Side-chain substitutions in an antibody Fv against a TipAS domain

The starting design was an antibody Fv modelled against a bacterial protein containing a TipAS antibiotic-recognition domain. It lay across a mostly helical surface, with its third heavy-chain loop reaching in among aromatic side chains. Every structure here was predicted, and every binding outcome was inferred from those predictions rather than measured.

Target: MTLQDSASEYLEQCRQALTVEQTKSLAETKNWSHVDKTRTHIDWDVLYKELTPLIDSSFPASPEVQAIITRHYSIASRFYLPSQKAYIGMALFYRDNPDMKVFHNAYHPKMVDFLSEAIFYYASRNL

Starting design: VH: QVQLVQSGAEVKKPGASVKVSCKAFGYRFTNYLMHWVRQAPGQGLEWVGWILFVTDKTNYAQKFQGRVTMTRDTSISTAYMELSRLRSDDTAVYYCARENQFLGAIDIWGQGTMVTVSS VL: DIQMTQSPSSVSASVGDRVTIACRASESNNESVNWYQQRPGKAPQLLIYAYFFLLSGVPSRFSGSGSGTDFTLTINSLQPEDFATYYCQQNDSETLTFGGGTKLEIK

The two are predicted to dock like this:
């Protein structure tokens, strides 16, 4: 099962889970006041640079990619602890939002598609 | 195309109220936090408050507490700011401004709505 | 509340000059400084987030730096289109606080 092949109803449940969990966290923490956002951005940048050379030589489910996604989930967890559906919803958010797609694909033209499938595999197996 | 489009300029008398609208295009409206920021002529930027759309939780600058109400209609992707008991020093351009939670910064601004309060 | 002190309030410079704008936060927090450009008659636009990351599409002559409570925006090789007012902003989760602005005037 891949993100691309998933039923639209299931994907919408994932989008809703992200919206609910993210909004609850934002309200409870007054816009994520507990997060070191500068350190988090530095850590994202390092991670995406490490993922970039693997996009043309590996696939989303490979062990080396999944080790990187484990770290991606750890960084995301600084904000709140995403459920399986919310983490998949985060991948959909990157793909569906033009600005987030432009941001990620600046690292590699296939980044957002590759990353979203890798997140889907990680969430399905581990969360 | 990602953008915020605001309602047109308003001229009001002291004591009146104004309601400015801000319609979002090209993105999932409920996934972002919305700020309102104003700028008096020749002055700097002044934060008015923010709203979360799913819960409609708001946070207003103390200066505006009791005079400002921020609301939204998620069915038409539109945010609203209403300011009551207007006075001449409320004359300003009012901006809606989307915070991108991933960046921790305002990445999209509306074009601004000039509100003029004069007798 | 965090106060943002921005200096200078205005600066005159020539095309090709290097300009540095300073911003100081009254206290340290988990947030960083963002930088915005506002051209006359226009809405502000984001240049830099998390004090040094350039937003995609912003010219490389812009850079940000900082540590602790002290932050700077630098424009290398000033261009005519850089005539604008620049604002720093602390992204405090409870409130937003802007610096007073720096008006850049080209001689």
């Amino acid at each position: 099962m891949t993100l691309q092949d998933s039923a639209s109803e299931y994907l919408e449940q994932c989008r809703q889970a992200l919206t609910v969990e993210q909004t609850k966290s934002l309200a409870e923490t007054k816009n994520w006041s507990h997060v070191d956002k500068t350190r988090t951005h530095i850590d994202w940048d390092v991670l995406y640079k490490e993922l970039t050379p693997l996009i043309d030589s590996s696939f989303p489910a490979s062990p080396e990619v999944q080790a990187i996604i484990t770290r991606h989930y750890s960084i995301a967890s600084r904000f709140y602890l995403p459920s399986q559906k919310a983490y998949i919803g985060m991948a959909l958010f990157y793909r569906d939002n033009p600005d987030m797609k432009v941001f990620h694909n600046a690292y590699h033209p296939k980044m957002v598609d590759f990353l979203s499938e890798a997140i889907f595999y990680y969430a399905s197996r581990n969360l | 195309q990602v953008q915020l489009v605001q309602s047109g300029a308003e001229v009001k008398k002291p004591g009146a109220s104004v309601k400015v609208s801000c319609k979002a295009f090209g993105y999932r409206f409920t996934n972002y936090l919305m700020h309102w920021v104003r700028q008096a002529p020749g002055q700097g930027l002044e934060w008015v408050g923010w709203i979360l759309f799913v819960t409609d939780k708001t946070n207003y600058a103390q200066k505006f507490q009791g005079r400002v109400t921020m609301t939204r209609d998620t069915s038409i992707s539109t945010a609203y700011m209403e300011l009551s008991r207007l006075r001449s020093d409320d004359t300003a351009v009012y901006y809606c401004a989307r915070e991108n939670q991933f960046l921790g910064a305002i990445d999209i601004w509306g074009q601004g709505t000039m509100v003029t309060v004069s007798s | 509340d965090i106060q943002m002190t921005q200096s200078p309030s205005s600066v005159s410079a020539s095309v090709g000059d290097r300009v540095t704008i300073a911003c100081r936060a009254s206290e340290s927090n988990n947030e960083s400084v963002n930088w915005y450009q506002q051209r006359p008659g226009k809405a502000p636009q984001l240049l830099i987030y998390a004090y040094f990351f350039l937003l995609s599409g912003v010219p490389s002559r812009f850079s940000g730096s900082g540590s602790g409570t002290d932050f700077t925006l630098t424009i290398n090789s000033l261009q005519p289109e850089d005539f604008a007012t620049y604002y720093c902003q602390q992204n405090d989760s409870e409130t937003l606080t802007f610096g007073g602005g720096t008006k850049l005037e080209i001689k």

Antibody residues carry the prefix H: for the heavy chain or L: for the light chain, and target residues carry none. Numbering is sequential along each chain and follows no antibody scheme.

At the center of the site, H:F102 rested against W44, Y94, M100 and F103. The first heavy-chain loop covered F93, the second lay along T23, L26 and A27, and the light chain met the helix bearing T38, H41 and I42. Salt bridges joined H:R28 to E12, H:R98 to D99 and L:E31 to K37. Each candidate was made from the current lead, initially this design, and compared with it.

The first candidate carried H:D107E, which lengthened an acidic side chain lying near the similarly charged D99. It scored below the starting design and was set aside. The glutamate remained close to D99, so the repulsion probably persisted. Although H:F102 gained aromatic neighbors, the first heavy-chain loop lost hydrogen bonds to Q22 and N97.

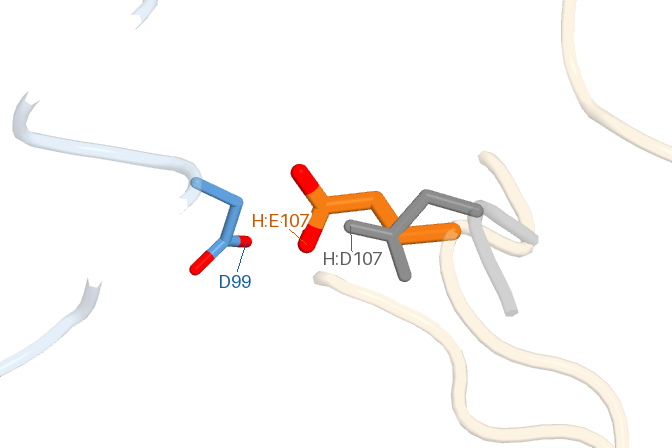
H:D107E is shown beside D99, with the old side chain in gray, the new one in orange and the target residue in blue. Here and below, any dashes link polar atoms that lie close in one sampled model; a bond that most other predictions lack is treated as absent in the text.

L:N30W put tryptophan in place of an asparagine of the first light-chain loop that grazed D36, K37 and T38. This candidate was predicted to bind much more weakly and was dropped. The indole merely skimmed D36 and T38, and the same hydrogen bonds to Q22 and N97 disappeared. The added bulk seemed to disturb the fit without finding a surface to cover.

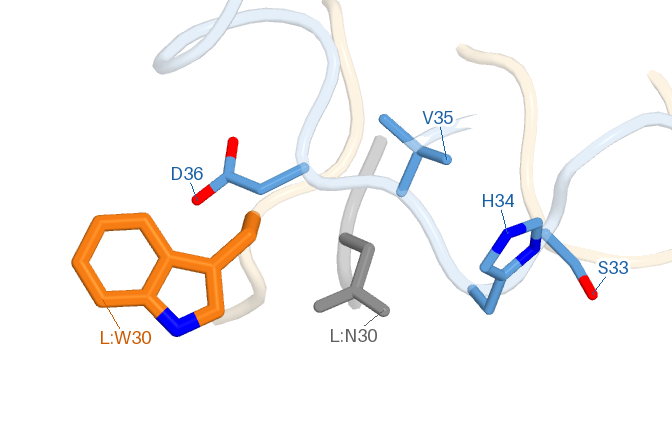
L:N30W is shown with S33, H34, V35 and D36.

The next candidate combined H:N31T, H:L33T, H:F102N and L:A50Q. H:N31 had hydrogen-bonded to T19 and Q22, H:L33 had touched the target's N31, H:F102 had occupied the aromatic pocket, and L:A50 had rested on H41. The set scored far below the current lead and was discarded. The Fv could no longer be placed reliably on the target. Putting a small polar amide in the pocket was a plausible cause, though its effect could not be separated from the others.

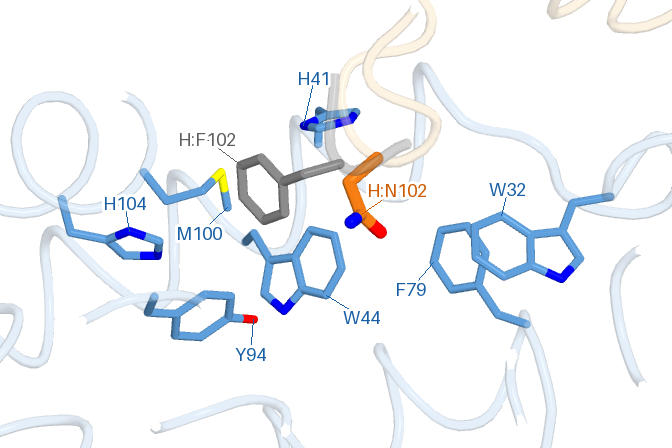
H:F102N is shown among W32, H41, W44, F79, Y94, M100 and H104.

H:Y32F removed the hydroxyl from a tyrosine in the first heavy-chain loop that leaned on F93 and hydrogen-bonded to N97. The substitution was computed to be favorable, and the candidate became the current lead. The phenyl ring lay against both residues, while H:R28 gained a salt bridge to D96 and a backbone hydrogen bond to N97. That rearrangement may have outweighed the loss of hydrogen bonds elsewhere, including those to T19 and N31.

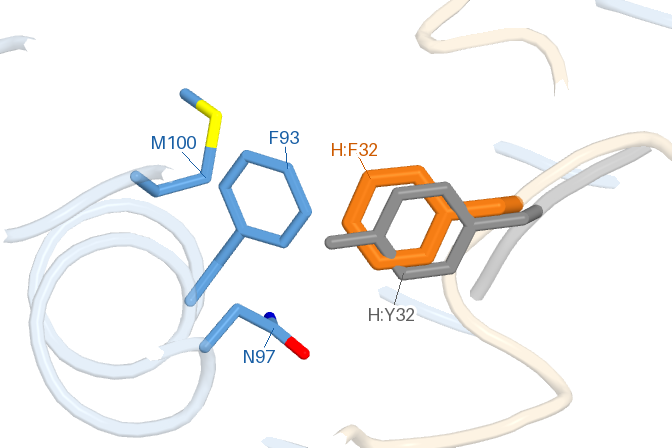
H:Y32F is shown with F93, N97 and M100.

In the second light-chain loop, L:F53E replaced a ring that spanned H41, I42 and D45. Binding was predicted to be far weaker, and the phenylalanine stayed. No dependable arrangement of the complex emerged. Glutamate probably gave up nonpolar contact with the helix while bringing a negative charge toward D45.

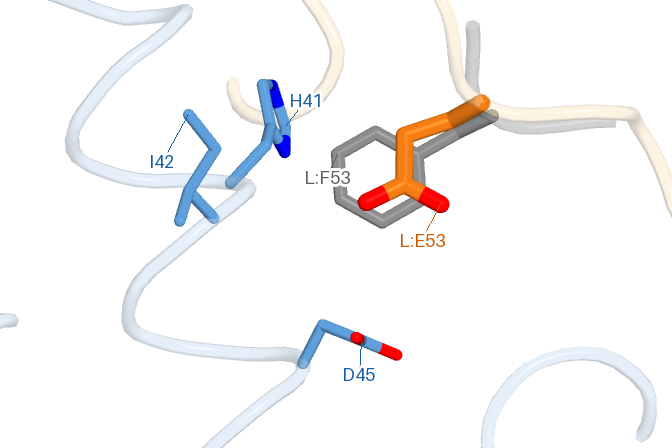
L:F53E is shown with H41, I42 and D45.

Another candidate joined L:E31S, L:Y49L, L:S56N and L:S93Y. L:E31 had paired with K37, the framework residue L:Y49 had lain against H41 and F103, and both serines had made only glancing contacts. Together the substitutions were computed to be strongly unfavorable, and none was kept. L:Y93 reached N31 and K37, but the salt bridge vanished and L:L49 scarcely reached H41. The losses apparently outweighed the new contacts.

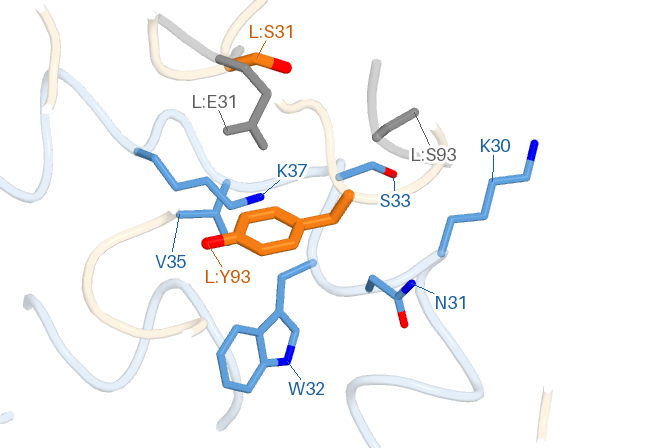
L:S93Y and L:E31S are shown with K30, N31, W32, S33, V35 and K37.

H:R28K, H:R98Y, H:N100D and L:S93D were then tried together. H:R28 had engaged D96 and N97, and H:R98 had paired with D99, while H:N100 had brushed M100 and L:S93 had brushed K30 and S33. The candidate scored far below the current lead, which stood. L:D93 formed a salt bridge with K37, but the Fv shifted and both arginines' salt bridges were lost. Removing positive charge and adding an aspartate near this acidic stretch may have loosened the heavy chain's hold.

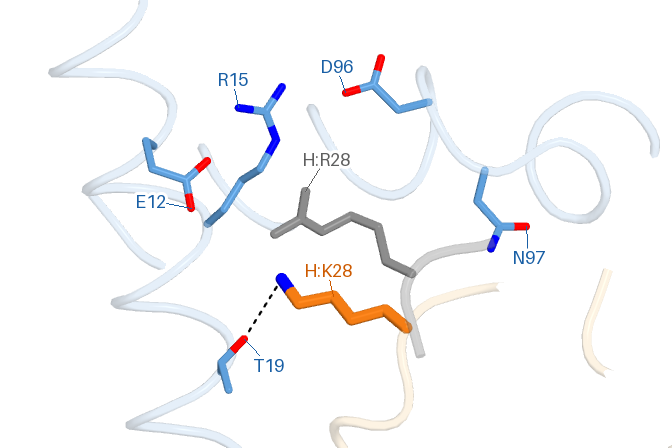
H:R28K is shown with E12, R15, T19, D96 and N97.

H:F102Y added a hydroxyl to the central ring, which in the current lead sat among W32, W44, F79, M90 and F93. The candidate was predicted to bind more tightly and took over as the current lead. Tyrosine retained most of those neighbors and the backbone hydrogen bond to H41, and it added a hydrogen bond to Q22. The pocket appeared to suit a ring that could also satisfy a polar group in its wall.

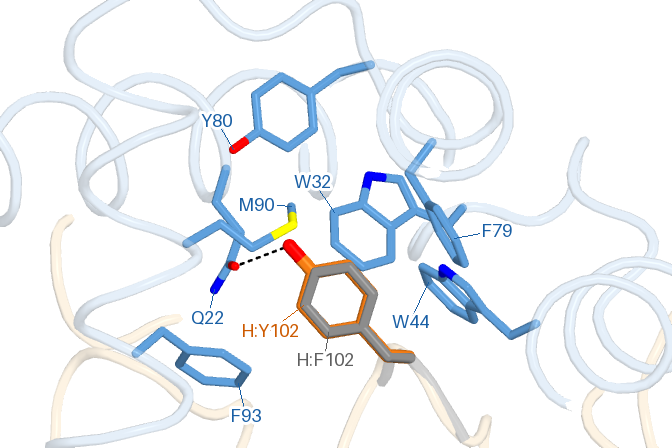
H:F102Y is shown among Q22, W32, W44, F79, Y80, M90 and F93.

The following candidate carried H:V54I, L:S32T, L:Y49I and L:S56D. H:V54 had contacted T19 and T23, L:Y49 had covered H41 and F103, and the serines had lain at the fringe of the site. This combination was computed to be highly unfavorable and was rejected. L:T32 met K37, but H:I54 kept only T23, and L:I49 hardly reached H41. A branched aliphatic residue again failed to reproduce the contacts of L:Y49, suggesting a role for the ring, although neither candidate isolated it.

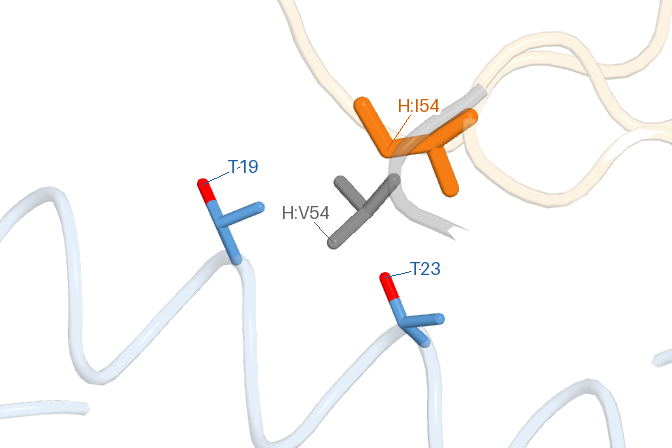
H:V54I is shown with T19 and T23.

H:T30N, H:L33Q, H:K57L and H:R98Y altered all three heavy-chain loops. H:T30 and H:L33 had lightly touched T19 and N31 respectively, H:K57 had rested on A27, and H:R98 had paired with D99. Much weaker binding was predicted, so the current lead remained. H:Q33 gained a hydrogen bond to N31, but H:L57 only grazed A27, and neither H:N30 nor H:Y98 held a steady contact. The missing D99 salt bridge was a reasonable suspect, as in the earlier candidate containing H:R98Y.

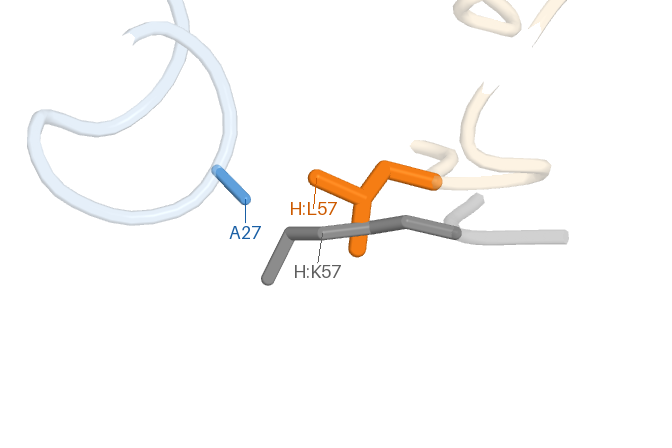
H:K57L is shown beside A27.

H:N100V placed a branched nonpolar residue in the third heavy-chain loop, where asparagine had just reached M100. It scored far below the current lead and was not retained. Valine made closer contact with M100, yet H:Y102 exchanged F93 for W44, and L:E31 lost its salt bridge. The contacts did not clearly explain so large a penalty; the asparagine may have helped to shape the loop.

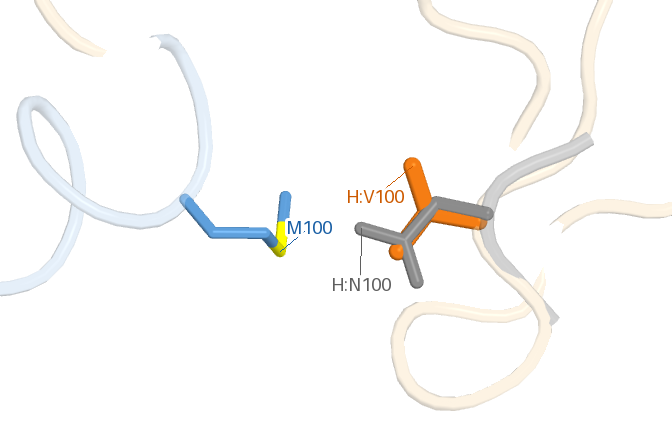
H:N100V is shown beside M100.

A further candidate combined H:R28K, H:Q101V, L:Y51K and L:E94K. H:R28 had formed salt bridges with E12 and D96, H:Q101 had lain against L26 and W32, L:Y51 had touched T38, and L:E94 had paired with K30. The group was computed to be markedly unfavorable and was set aside. H:V101 and L:K51 preserved their predecessors' contacts, whereas H:K28 made neither salt bridge and L:K94 put a positive charge against K30. The broken charge pairs offered the likeliest explanation.

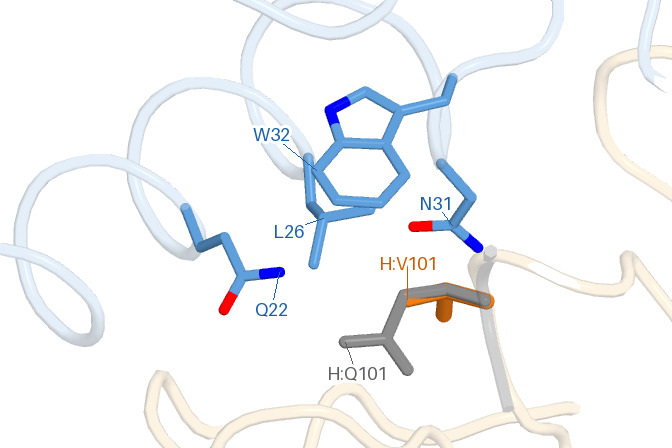
H:Q101V is shown with Q22, L26, N31 and W32.

L:N91Q lengthened an amide in the third light-chain loop that skimmed N31 and K37. It scored about level with the current lead, which was kept. Glutamine still only brushed N31. A hydrogen bond gained between L:S32 and T38 may have offset the lost salt bridge between L:E31 and K37.

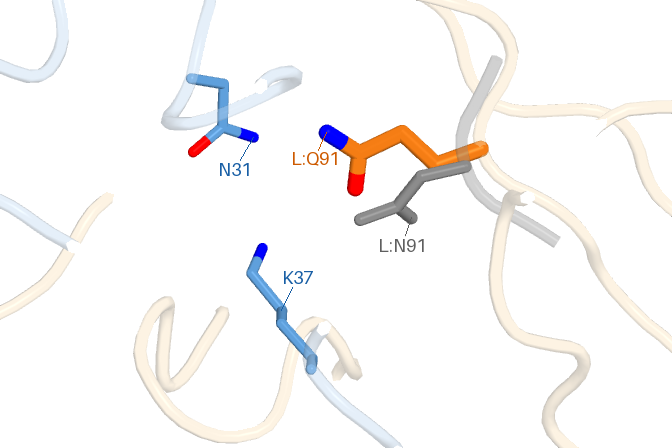
L:N91Q is shown with N31 and K37.

H:T55L, H:Q101P, L:Y51T and L:S93E were introduced together. H:T55 had rested on T23, H:Q101 on L26 and W32, and L:Y51 on T38, while L:S93 had grazed K30 and S33. The candidate scored above the current lead and replaced it. Leucine and proline kept the old contacts, and L:E93 formed a salt bridge with K30, although L:E31 lost its bridge to K37. L:T51 largely withdrew from T38, which instead met L:F52 and the backbone of L:A50. Proline may have stiffened the loop beside H:Y102, and the new charge pair may have helped, but no single substitution could be credited.

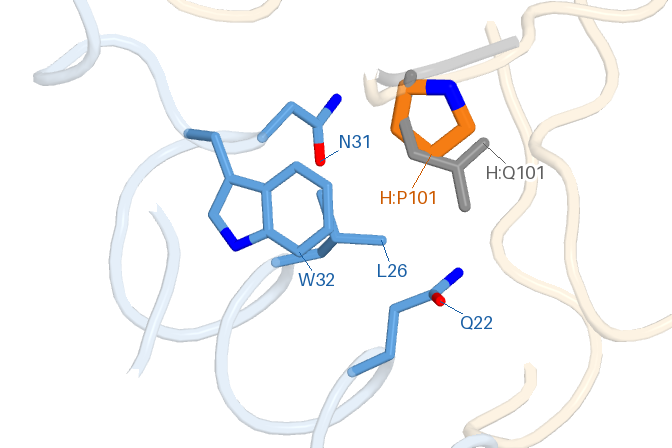
H:Q101P is shown with Q22, L26, N31 and W32.

That candidate was the best overall, carrying H:Y32F, H:T55L, H:Q101P, H:F102Y, L:Y51T and L:S93E. Its interface was modelled with confidence, and it was predicted to bind far more tightly than the starting design.

Final design: VH: QVQLVQSGAEVKKPGASVKVSCKAFGYRFTNFLMHWVRQAPGQGLEWVGWILFVLDKTNYAQKFQGRVTMTRDTSISTAYMELSRLRSDDTAVYYCARENPYLGAIDIWGQGTMVTVSS VL: DIQMTQSPSSVSASVGDRVTIACRASESNNESVNWYQQRPGKAPQLLIYATFFLLSGVPSRFSGSGSGTDFTLTINSLQPEDFATYYCQQNDEETLTFGGGTKLEIK

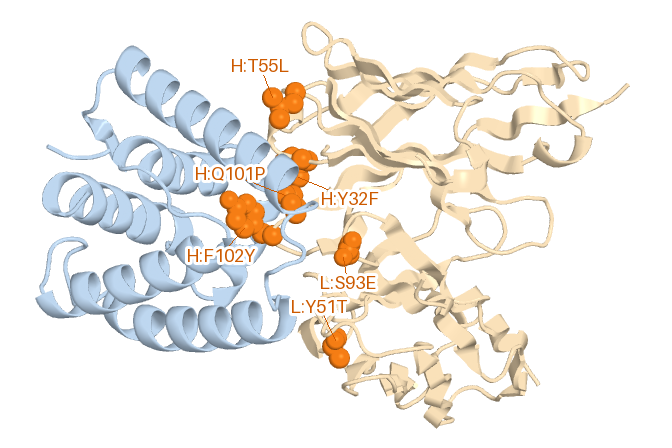
The final complex is shown with the target in pale blue, the binder in pale orange and the side chains that differ from the start as orange spheres.

Against this target, the predictions favored an aromatic center flanked by complementary charges. Single substitutions gave the clearest evidence, supporting tyrosine at H:102 to fill the pocket and reach Q22, phenylalanine at H:32 against F93, phenylalanine at L:53 across H41 and I42, and asparagine over valine at H:100. Combined substitutions pointed less certainly to arginines at H:28 and H:98 facing E12, D96 and D99, glutamates at L:93 and L:94 beside K30, and tyrosine at L:49 against H41. Proline at H:101 and leucine at H:55 were accommodated. The predictions disfavored trading interface rings for small polar, acidic or aliphatic side chains, disrupting the arginine salt bridges, placing tryptophan at L:30, and lengthening the acid at H:107 beside D99.